# Antibody swaps against translation initiation factor 5A

The target is translation initiation factor 5A from Methanosarcina acetivorans.

Target sequence: MKQQVEVKDLKEGKYVIIDDEACVIKSISKSKPGKHGAAKARVEAIGLFDNQKRSYIGSVANKIYVPIVERKSAQVISITGDIAQLMDMGDFSTFEIVIPDEYKDKVKEGEEVSYITALGKIKLDIRT

Starting Fv, with VH and VL each numbered sequentially: VH: QVELVQSGAEVKKPGESLKISCKGSGYTFDLYLIGWVRQAPGKGLEWMGEINTDDGKTEYSPSFQGQVTISADKSISTAYLQWSSLKASDTAMYYCARQRYSPGIYGYWGQGTLVTVSS VL: DIALTQPASVSGSPGQSITISCTGTSSDVDYLDIVSWYQQHPGKAPKLMIYEVSKRPSGVSNRFSGSKSGNTASLTISGLQAEDEADYYCSSYDLSTSTVVFGGGTKLTVL

Predicted starting complex, target first:
């Protein structure tokens, strides 16, 4: 569910764990050290599931964890109100998810949808 | 919810050894640094040091280097602060604290362990 | 070699805004990019109020704000309330030594 890397190996568009949440990295800036030590990295990120801004500042040599993020496909088995029952197309496991209002016209019984999972959390990942 | 629970208050005599504990729960223990902070009665906060709970690497304040030992056992999600020979000047409240965001930012704190050292 | 200096005390009346300063001793002010502020009520553990100069953890009132200018960081408390009476500590991280430094603390009295 997680992997350890050095801060220097983080890249924009990849993932990081900050404050116990999977985040997508939006920017990384690095500065050369002054008399006070190692090169510093400033990481700005957005929570993958909660869209909250998070940041990290530390030495480029520090160890940090990144989540294992998977993008998967599921079939919509049924819809009851705003809740969809989904079946993963790889292992046929079933689970429920609340359909966000912006996707209600795009989630239909019998069709396949993409979803993202990391750190035990799930969200629909529906594109144009 | 993240929680740090410290061992109970201690009353000791000079020269005795002591090991106090800090047990973390509600998170993955080895993701974050644990720091130890001293507060003498009526005084401010003093950083003693911290430990990387994954590999056991420690950093100490120069004022505490060689005076205490910080350790952790990640199999039981517990960090420790240890003295081999207590002094009366070690009388203080001792807090453990967990990194929340970046190193040096302590977002979660234990309740404190009062250590009293008197003859 | 990093030291953080705070006033020993500050006071204000309910509803006012007050500011607590935290001045570094080094001309290299990059360490102030990671200044944090902690609130401590008597007999209680410290609570993180501000990190990275001006960011608030979730659950911290927006009456608390932080800023920096030059080698001084500031904590501002607006709409002062009786429960804000506490000790306040600034803190920073020395990347060169991987060490944490606390300021000496400021006692806030609400009159």
């Amino acid at each position: 569910m997680k992997q350890q890397v050095e801060v220097k190996d983080l890249k924009e568009g990849k993932y990081v764990i900050i404050d116990d949440e999977a985040c997508v990295i939006k920017s990384i800036s690095k500065s050369k050290p002054g008399k006070h030590g190692a090169a510093k990295a400033r990481v700005e990120a957005i929570g993958l599931f909660d869209n909250q801004k998070r940041s990290y500042i530390g030495s480029v040599a520090n160890k940090i964890y990144v989540p294992i993020v998977e993008r998967k496909s599921a079939q919509v088995i049924s819809i009851t109100g705003d809740i969809a029952q989904l079946m993963d197309m790889g292992d046929f496991s079933t689970f429920e998810i609340v359909i966000p209002d912006e996707y209600k016209d795009k989630v239909k019984e019998g069709e396949e949808v993409s979803y993202i999972t990391a750190l035990g959390k799930i969200k629909l990942d529906i594109r144009t | 919810q993240v929680e740090l629970v410290q061992s109970g208050a201690e009353v000791k005599k000079p020269g005795e050894s002591l090991k106090i504990s800090c047990k973390g729960s509600g998170y993955t223990f080895d993701l974050y640094l644990i720091g130890w902070v001293r507060q003498a009665p009526g005084k401010g906060l003093e950083w003693m040091g911290e430990i990387n709970t994954d590999d056991g690497k420690t950093e100490y304040s120069p004022s505490f280097q060689g005076q205490v030992t910080i350790s952790a056992d990640k199999s039981i999600s517990t960090a420790y602060l240890q003295w081999s020979s207590l002094k009366a000047s070690d009388t203080a409240m001792y807090y453990c604290a967990r990194q929340r965001y970046s190193p040096g930012i302590y977002g979660y704190w234990g309740q404190g362990t009062l250590v009293t050292v008197s003859s | 070699d990093i030291a953080l200096t705070q006033p020993a005390s500050v006071s204000g009346s309910p509803g006012q805004s007050i500011t607590i300063s935290c001045t570094g001793t080094s001309s290299d002010v990059d360490y102030l990019d990671i200044v944090s502020w902690y609130q401590q009520h008597p007999g209680k553990a410290p609570k993180l109020m501000i990190y990275e100069v001006s960011k608030r953890p979730s659950g911290v009132s927006n009456r608390f704000s932080g800023s920096k200018s030059g080698n001084t960081a500031s904590l501002t408390i607006s709409g002062l309330q009786a429960e804000d009476e506490a000790d306040y500590y600034c803190s920073s991280y020395d990347l060169s030594t991987s060490t944490v430094v606390f300021g000496g603390g400021t006692k806030l009295t609400v009159l």

All structures here are computed, and their effects on binding are predicted rather than measured.

## CDR-H1, CDR-L2 and CDR-H3

Candidate 1 is VH D30->M + VL E52->V. The thing to know about this pair is that it strengthens the predicted interaction. VH M30 gives up a salt bridge to target K2 and only grazes target Y65. VL V52 loses a hydrogen bond to target S55 but stays against target I57, a suitable nonpolar neighbour.

In CDR-H3, VH R98 gains a salt bridge to target D19, VH R100 a backbone hydrogen bond to it, and VH Y101 contact with target I18. These gains may outweigh the losses, though neither swap can be credited alone. Both carry forward.

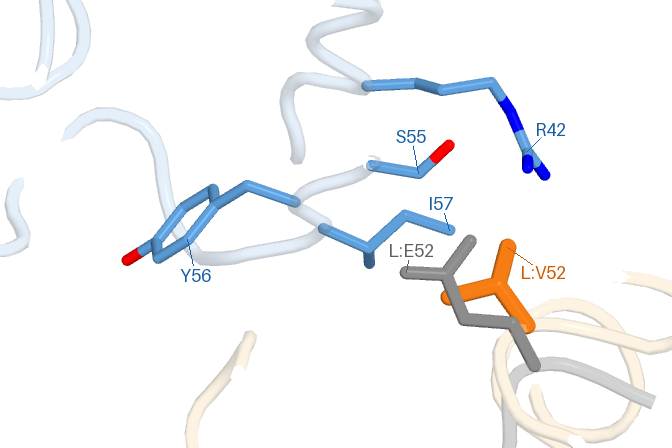
VL E52->V beside target R42, S55, Y56 and I57, with the old side chain gray, the new one orange and target residues blue. Throughout, dashed lines are the polar contacts of just the one model drawn; the text goes by what most predictions agree on, which may be fewer bonds.

Candidate 2 is VH Y101->S + VL V52->E. With these swaps, predicted binding comes out far weaker than for the best design so far. VH Y101 had rested against target I18, D19 and R54, and VL V52 against target I57. The variant cannot be placed reliably, so no new contacts explain the drop. Neither swap is kept.

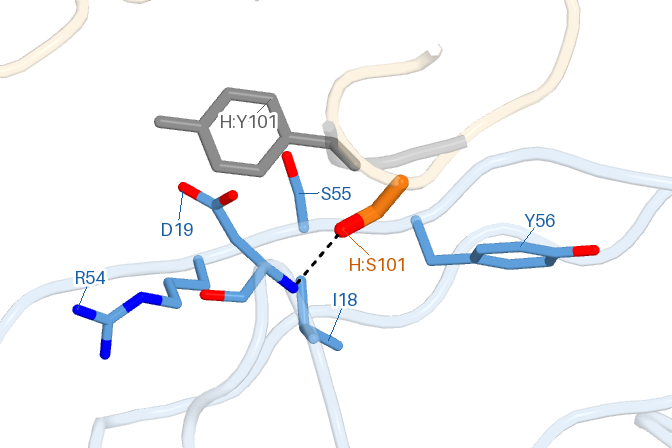
VH Y101->S with target I18, D19, R54, S55 and Y56.

Candidate 3 is VH Y101->S + VH S102->T. Modelled binding after these swaps is stronger, and both are kept. VH S101 still touches target I18 and now hydrogen-bonds with both the backbone and side chain of target D19, while VH R98, R100 and Y108 each lose a bond to that residue. VH T102 retains the packing and backbone hydrogen bond at target I57.

A small hydroxyl side chain plausibly suits the acidic loop around target D19. The same serine appears in candidate 2, so the accompanying swap evidently matters.

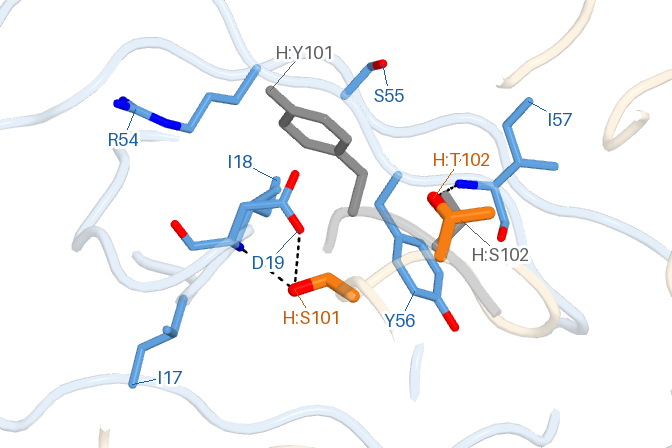
VH Y101->S + VH S102->T among target I18, D19, Y56 and I57.

Candidate 4 is VH S101->L + VL D28->S. Provided both are present, the binder's hold is expected to loosen sharply, so they are dropped. No dependable bound arrangement emerges. VL D28 had no lasting target contact, whereas leucine removes the VH hydroxyl that bonded to target D19, making that loss the likelier cause.

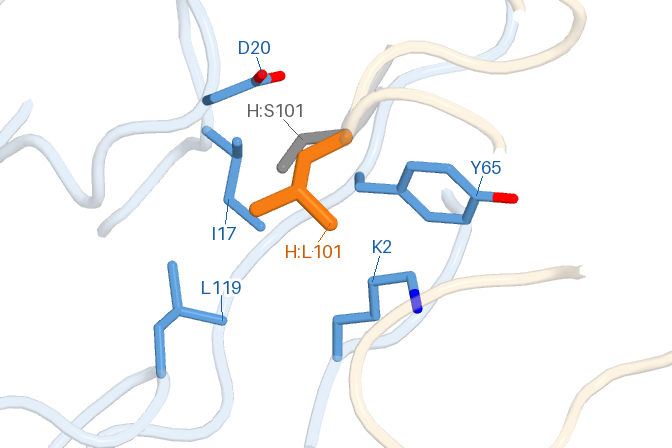
VH S101->L, with the old binder overlaid on the new pose, near target K2, I17, D20, Y65 and L119.

Candidate 5 is VH T28->S + VH P103->G. Assessed for binding to the target, it is predicted to bind less strongly than the best design so far and is set aside. VH S28 turns a glancing contact with target K2 into a hydrogen bond. However, VH P103 had leaned on target Y56, and glycine merely brushes target I57. Losing proline's ring and rigidity may cost more than the packing gained elsewhere returns.

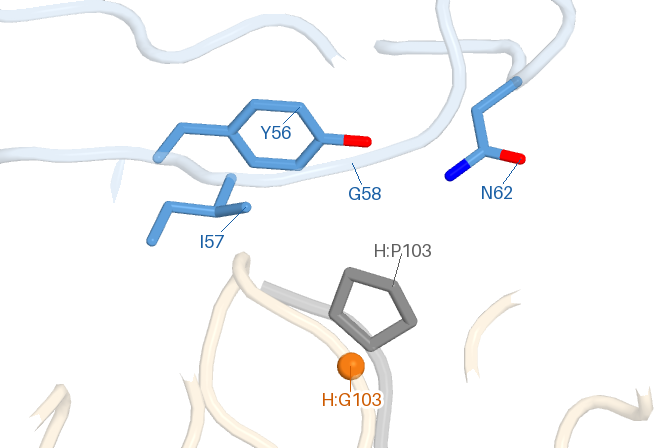
VH P103->G beside target Y56, I57, G58 and N62.

## The VH loops around target D19, D20 and Y65

Candidate 6 is VH M30->T + VL Y93->Q. Predicted consequence: greatly weakened binding, and neither swap stays. VH M30 had only skimmed target K2 and Y65, VL Y93 had no persistent target contact, and the new complex is too uncertain to interpret. The contacts do not explain this result.

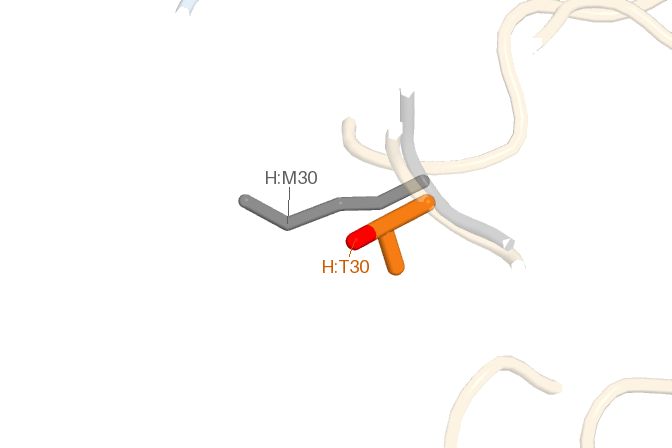
VH M30->T, with the old binder overlaid on the new pose and no target residue close enough to draw.

Candidate 7 is VH Y32->V + VH T102->V. The thing to know is that this pair greatly weakens the modelled interaction, so it is discarded. VH Y32 had packed against target D20 and hydrogen-bonded to its side chain and backbone; valine makes no stable contact. VH V102 touches target Y56 but lacks a hydroxyl for the backbone of target I57. VH L31 and VH D54 also let go of target Y65. Both lost hydroxyls may contribute.

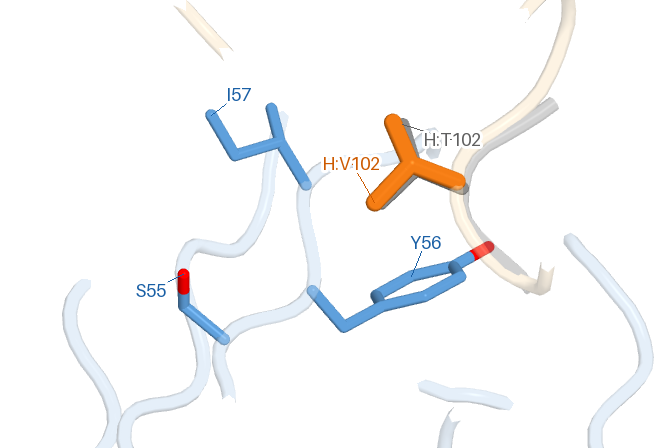
VH T102->V beside target S55, Y56 and I57.

Candidate 8 is VH R98->Y + VH S101->M. With these swaps, computed binding comes out far weaker than for the best design so far, which stands. The variant has no trustworthy placement. It removes the charge that paired with target D20 and the hydroxyl that engaged target D19, which probably undermines recognition of this loop.

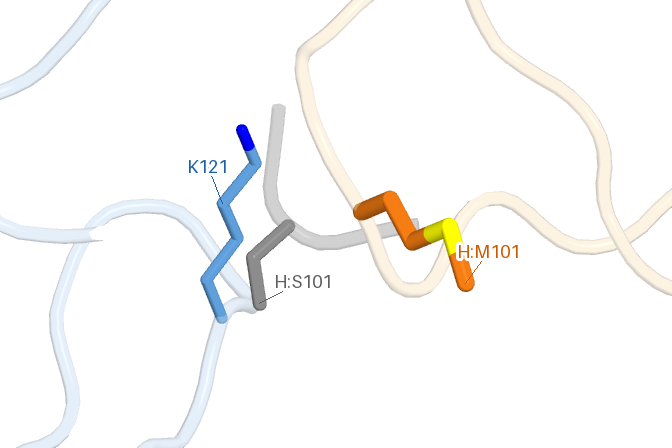
VH S101->M near target K121, with the old binder superposed on the new pose.

Candidate 9 is VH L31->W + VH R100->N. Predicted binding after these swaps is slightly stronger, and both carry forward. VH L31 had touched target K2 and Y65; the broader tryptophan spans target I17, Y65 and L119, a largely hydrophobic patch. VH N100 stays against target D19 without the former salt bridge, and VH P103 adds contact with target G58. The new packing may offset the lost charge pair.

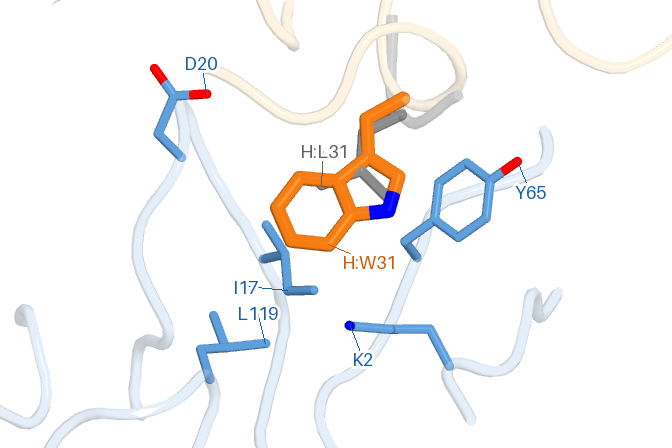
VH L31->W among target K2, I17, D20, Y65 and L119.

Candidate 10 is VH Y32->R + VH S101->V. Once both are present, the hold is predicted to loosen drastically, and the pair is rejected. The old side chains hydrogen-bonded to target D20 and D19 respectively, and the new ones cannot be located with confidence. Arginine might seem suited to an acidic loop, but its charge apparently cannot replace those bonds in this combination.

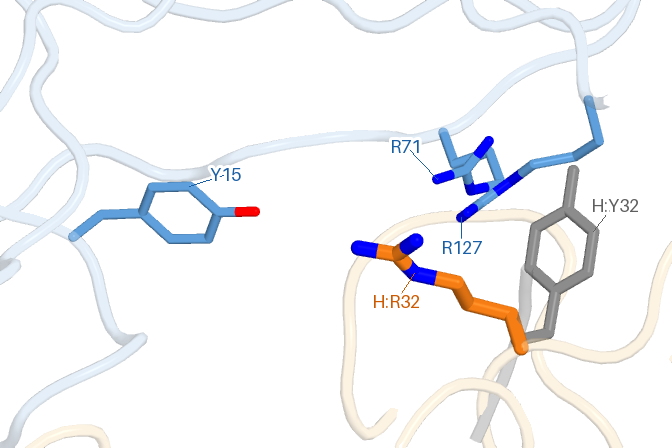
VH Y32->R near target Y15, R71 and R127, with the old binder overlaid on the new pose.

## CDR-L1 and the VH contact surface

Candidate 11 is VH W31->I + VL Y31->V. Assessed against the target, it is expected to bind about as strongly as the best design so far and is not adopted. VH I31 touches target K2 and Y65, much as leucine did, giving up target I17 and L119. Neither residue at VL 31 holds a contact, but VL D30 trades a backbone hydrogen bond to target K40 for a salt bridge. Such gains may compensate, or tryptophan's advantage may simply be small.

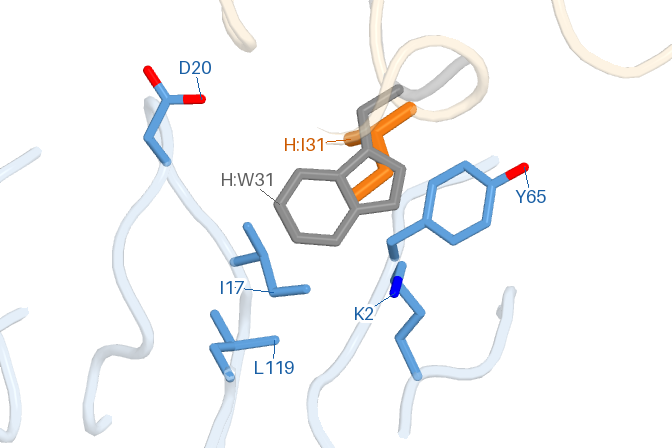
VH W31->I with target K2, I17, D20, Y65 and L119.

Candidate 12 is VH D54->Y + VH S101->L. Computed consequence: severely weakened binding, so both are dropped. VH D54 had hydrogen-bonded to target Y65 and VH S101 to target D19, and the variant gives no credible pose. The leucine shared with candidate 4 casts suspicion on VH 101 without isolating it.

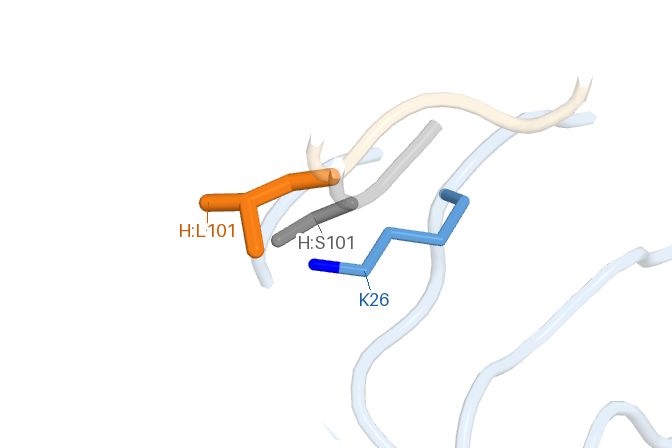
VH S101->L near target K26, with the old binder superposed on the new pose.

Candidate 13 is VL D30->Y + VL D33->I. The thing to know here is that the predicted interaction is left about the same, and the swaps are not retained. VL Y30 exchanges a backbone hydrogen bond to target K40 for packing against target P33, H36 and G37. VL I33 replaces salt bridges to target K40 and R42 with packing against target P33, K40 and I57. This surface seems to accept either charge pairing or nonpolar cover.

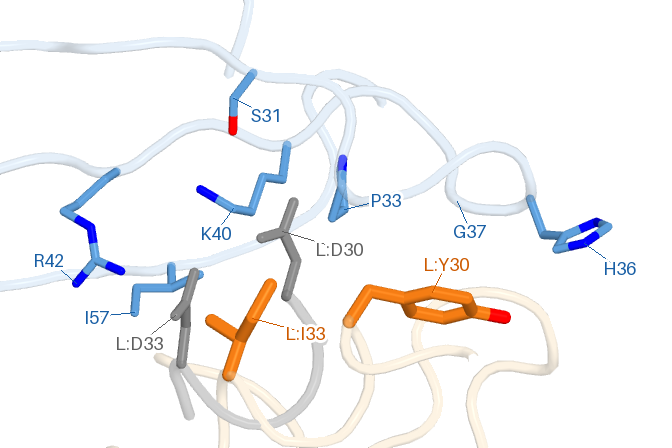
VL D30->Y + VL D33->I among target P33, H36, G37, K40, R42 and I57.

Candidate 14 is VH W31->L + VH S101->Y. With these reversions, predicted binding comes out far weaker than for the best design so far, and neither is kept. They remove the tryptophan over target I17, Y65 and L119 and the serine at target D19, leaving the pose uncertain. Both restored residues were accommodated in candidate 1, so bulk alone is no explanation; they may be less compatible with VH N100 and VH T102.

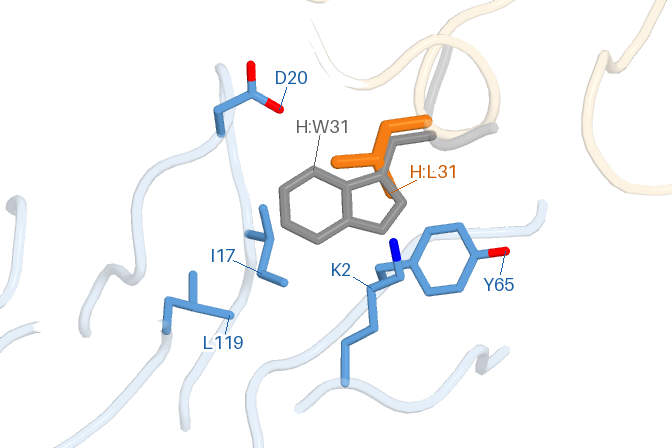
VH W31->L beside target K2, I17, D20, Y65 and L119.

## The whole interface

Candidate 9 is the overall best, with a confidently modelled interface and far stronger predicted binding than the start. It carries VH D30->M + VH L31->W + VH R100->N + VH Y101->S + VH S102->T + VL E52->V.

Final sequence: VH: QVELVQSGAEVKKPGESLKISCKGSGYTFMWYLIGWVRQAPGKGLEWMGEINTDDGKTEYSPSFQGQVTISADKSISTAYLQWSSLKASDTAMYYCARQNSTPGIYGYWGQGTLVTVSS VL: DIALTQPASVSGSPGQSITISCTGTSSDVDYLDIVSWYQQHPGKAPKLMIYVVSKRPSGVSNRFSGSKSGNTASLTISGLQAEDEADYYCSSYDLSTSTVVFGGGTKLTVL

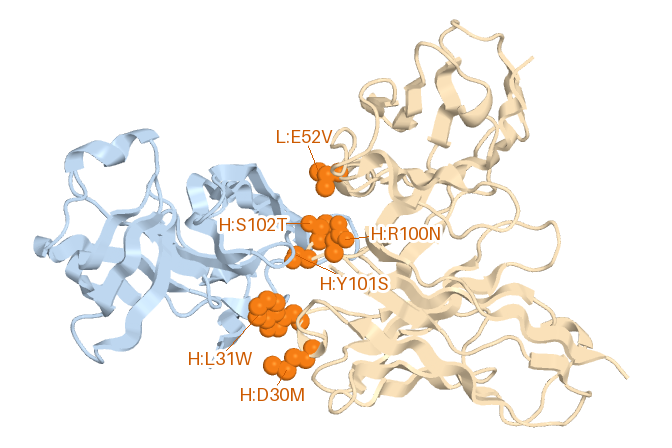
The final complex, with the target pale blue, the binder pale orange and side chains that differ from the start as orange spheres.

The predictions favor polar partners for the target's acidic loop: a small hydroxyl at VH 101 for target D19, and tyrosine at VH 32 with arginine at VH 98 for target D20. Along the target's Y56 to G58 strand, they favor a hydroxyl at VH 102 and proline at VH 103. Around target Y65, they favor a hydrophobic residue at VH 31 and a hydrogen-bond partner at VH 54. VL 30 and VL 33, near target K40, can be an acidic or a hydrophobic pair.

Because the swaps come in pairs, these individual preferences are inferences. The clearest predicted risks are replacing VH S101 with a larger, less polar residue in this CDR-H3, and removing the side chains that hold target D20.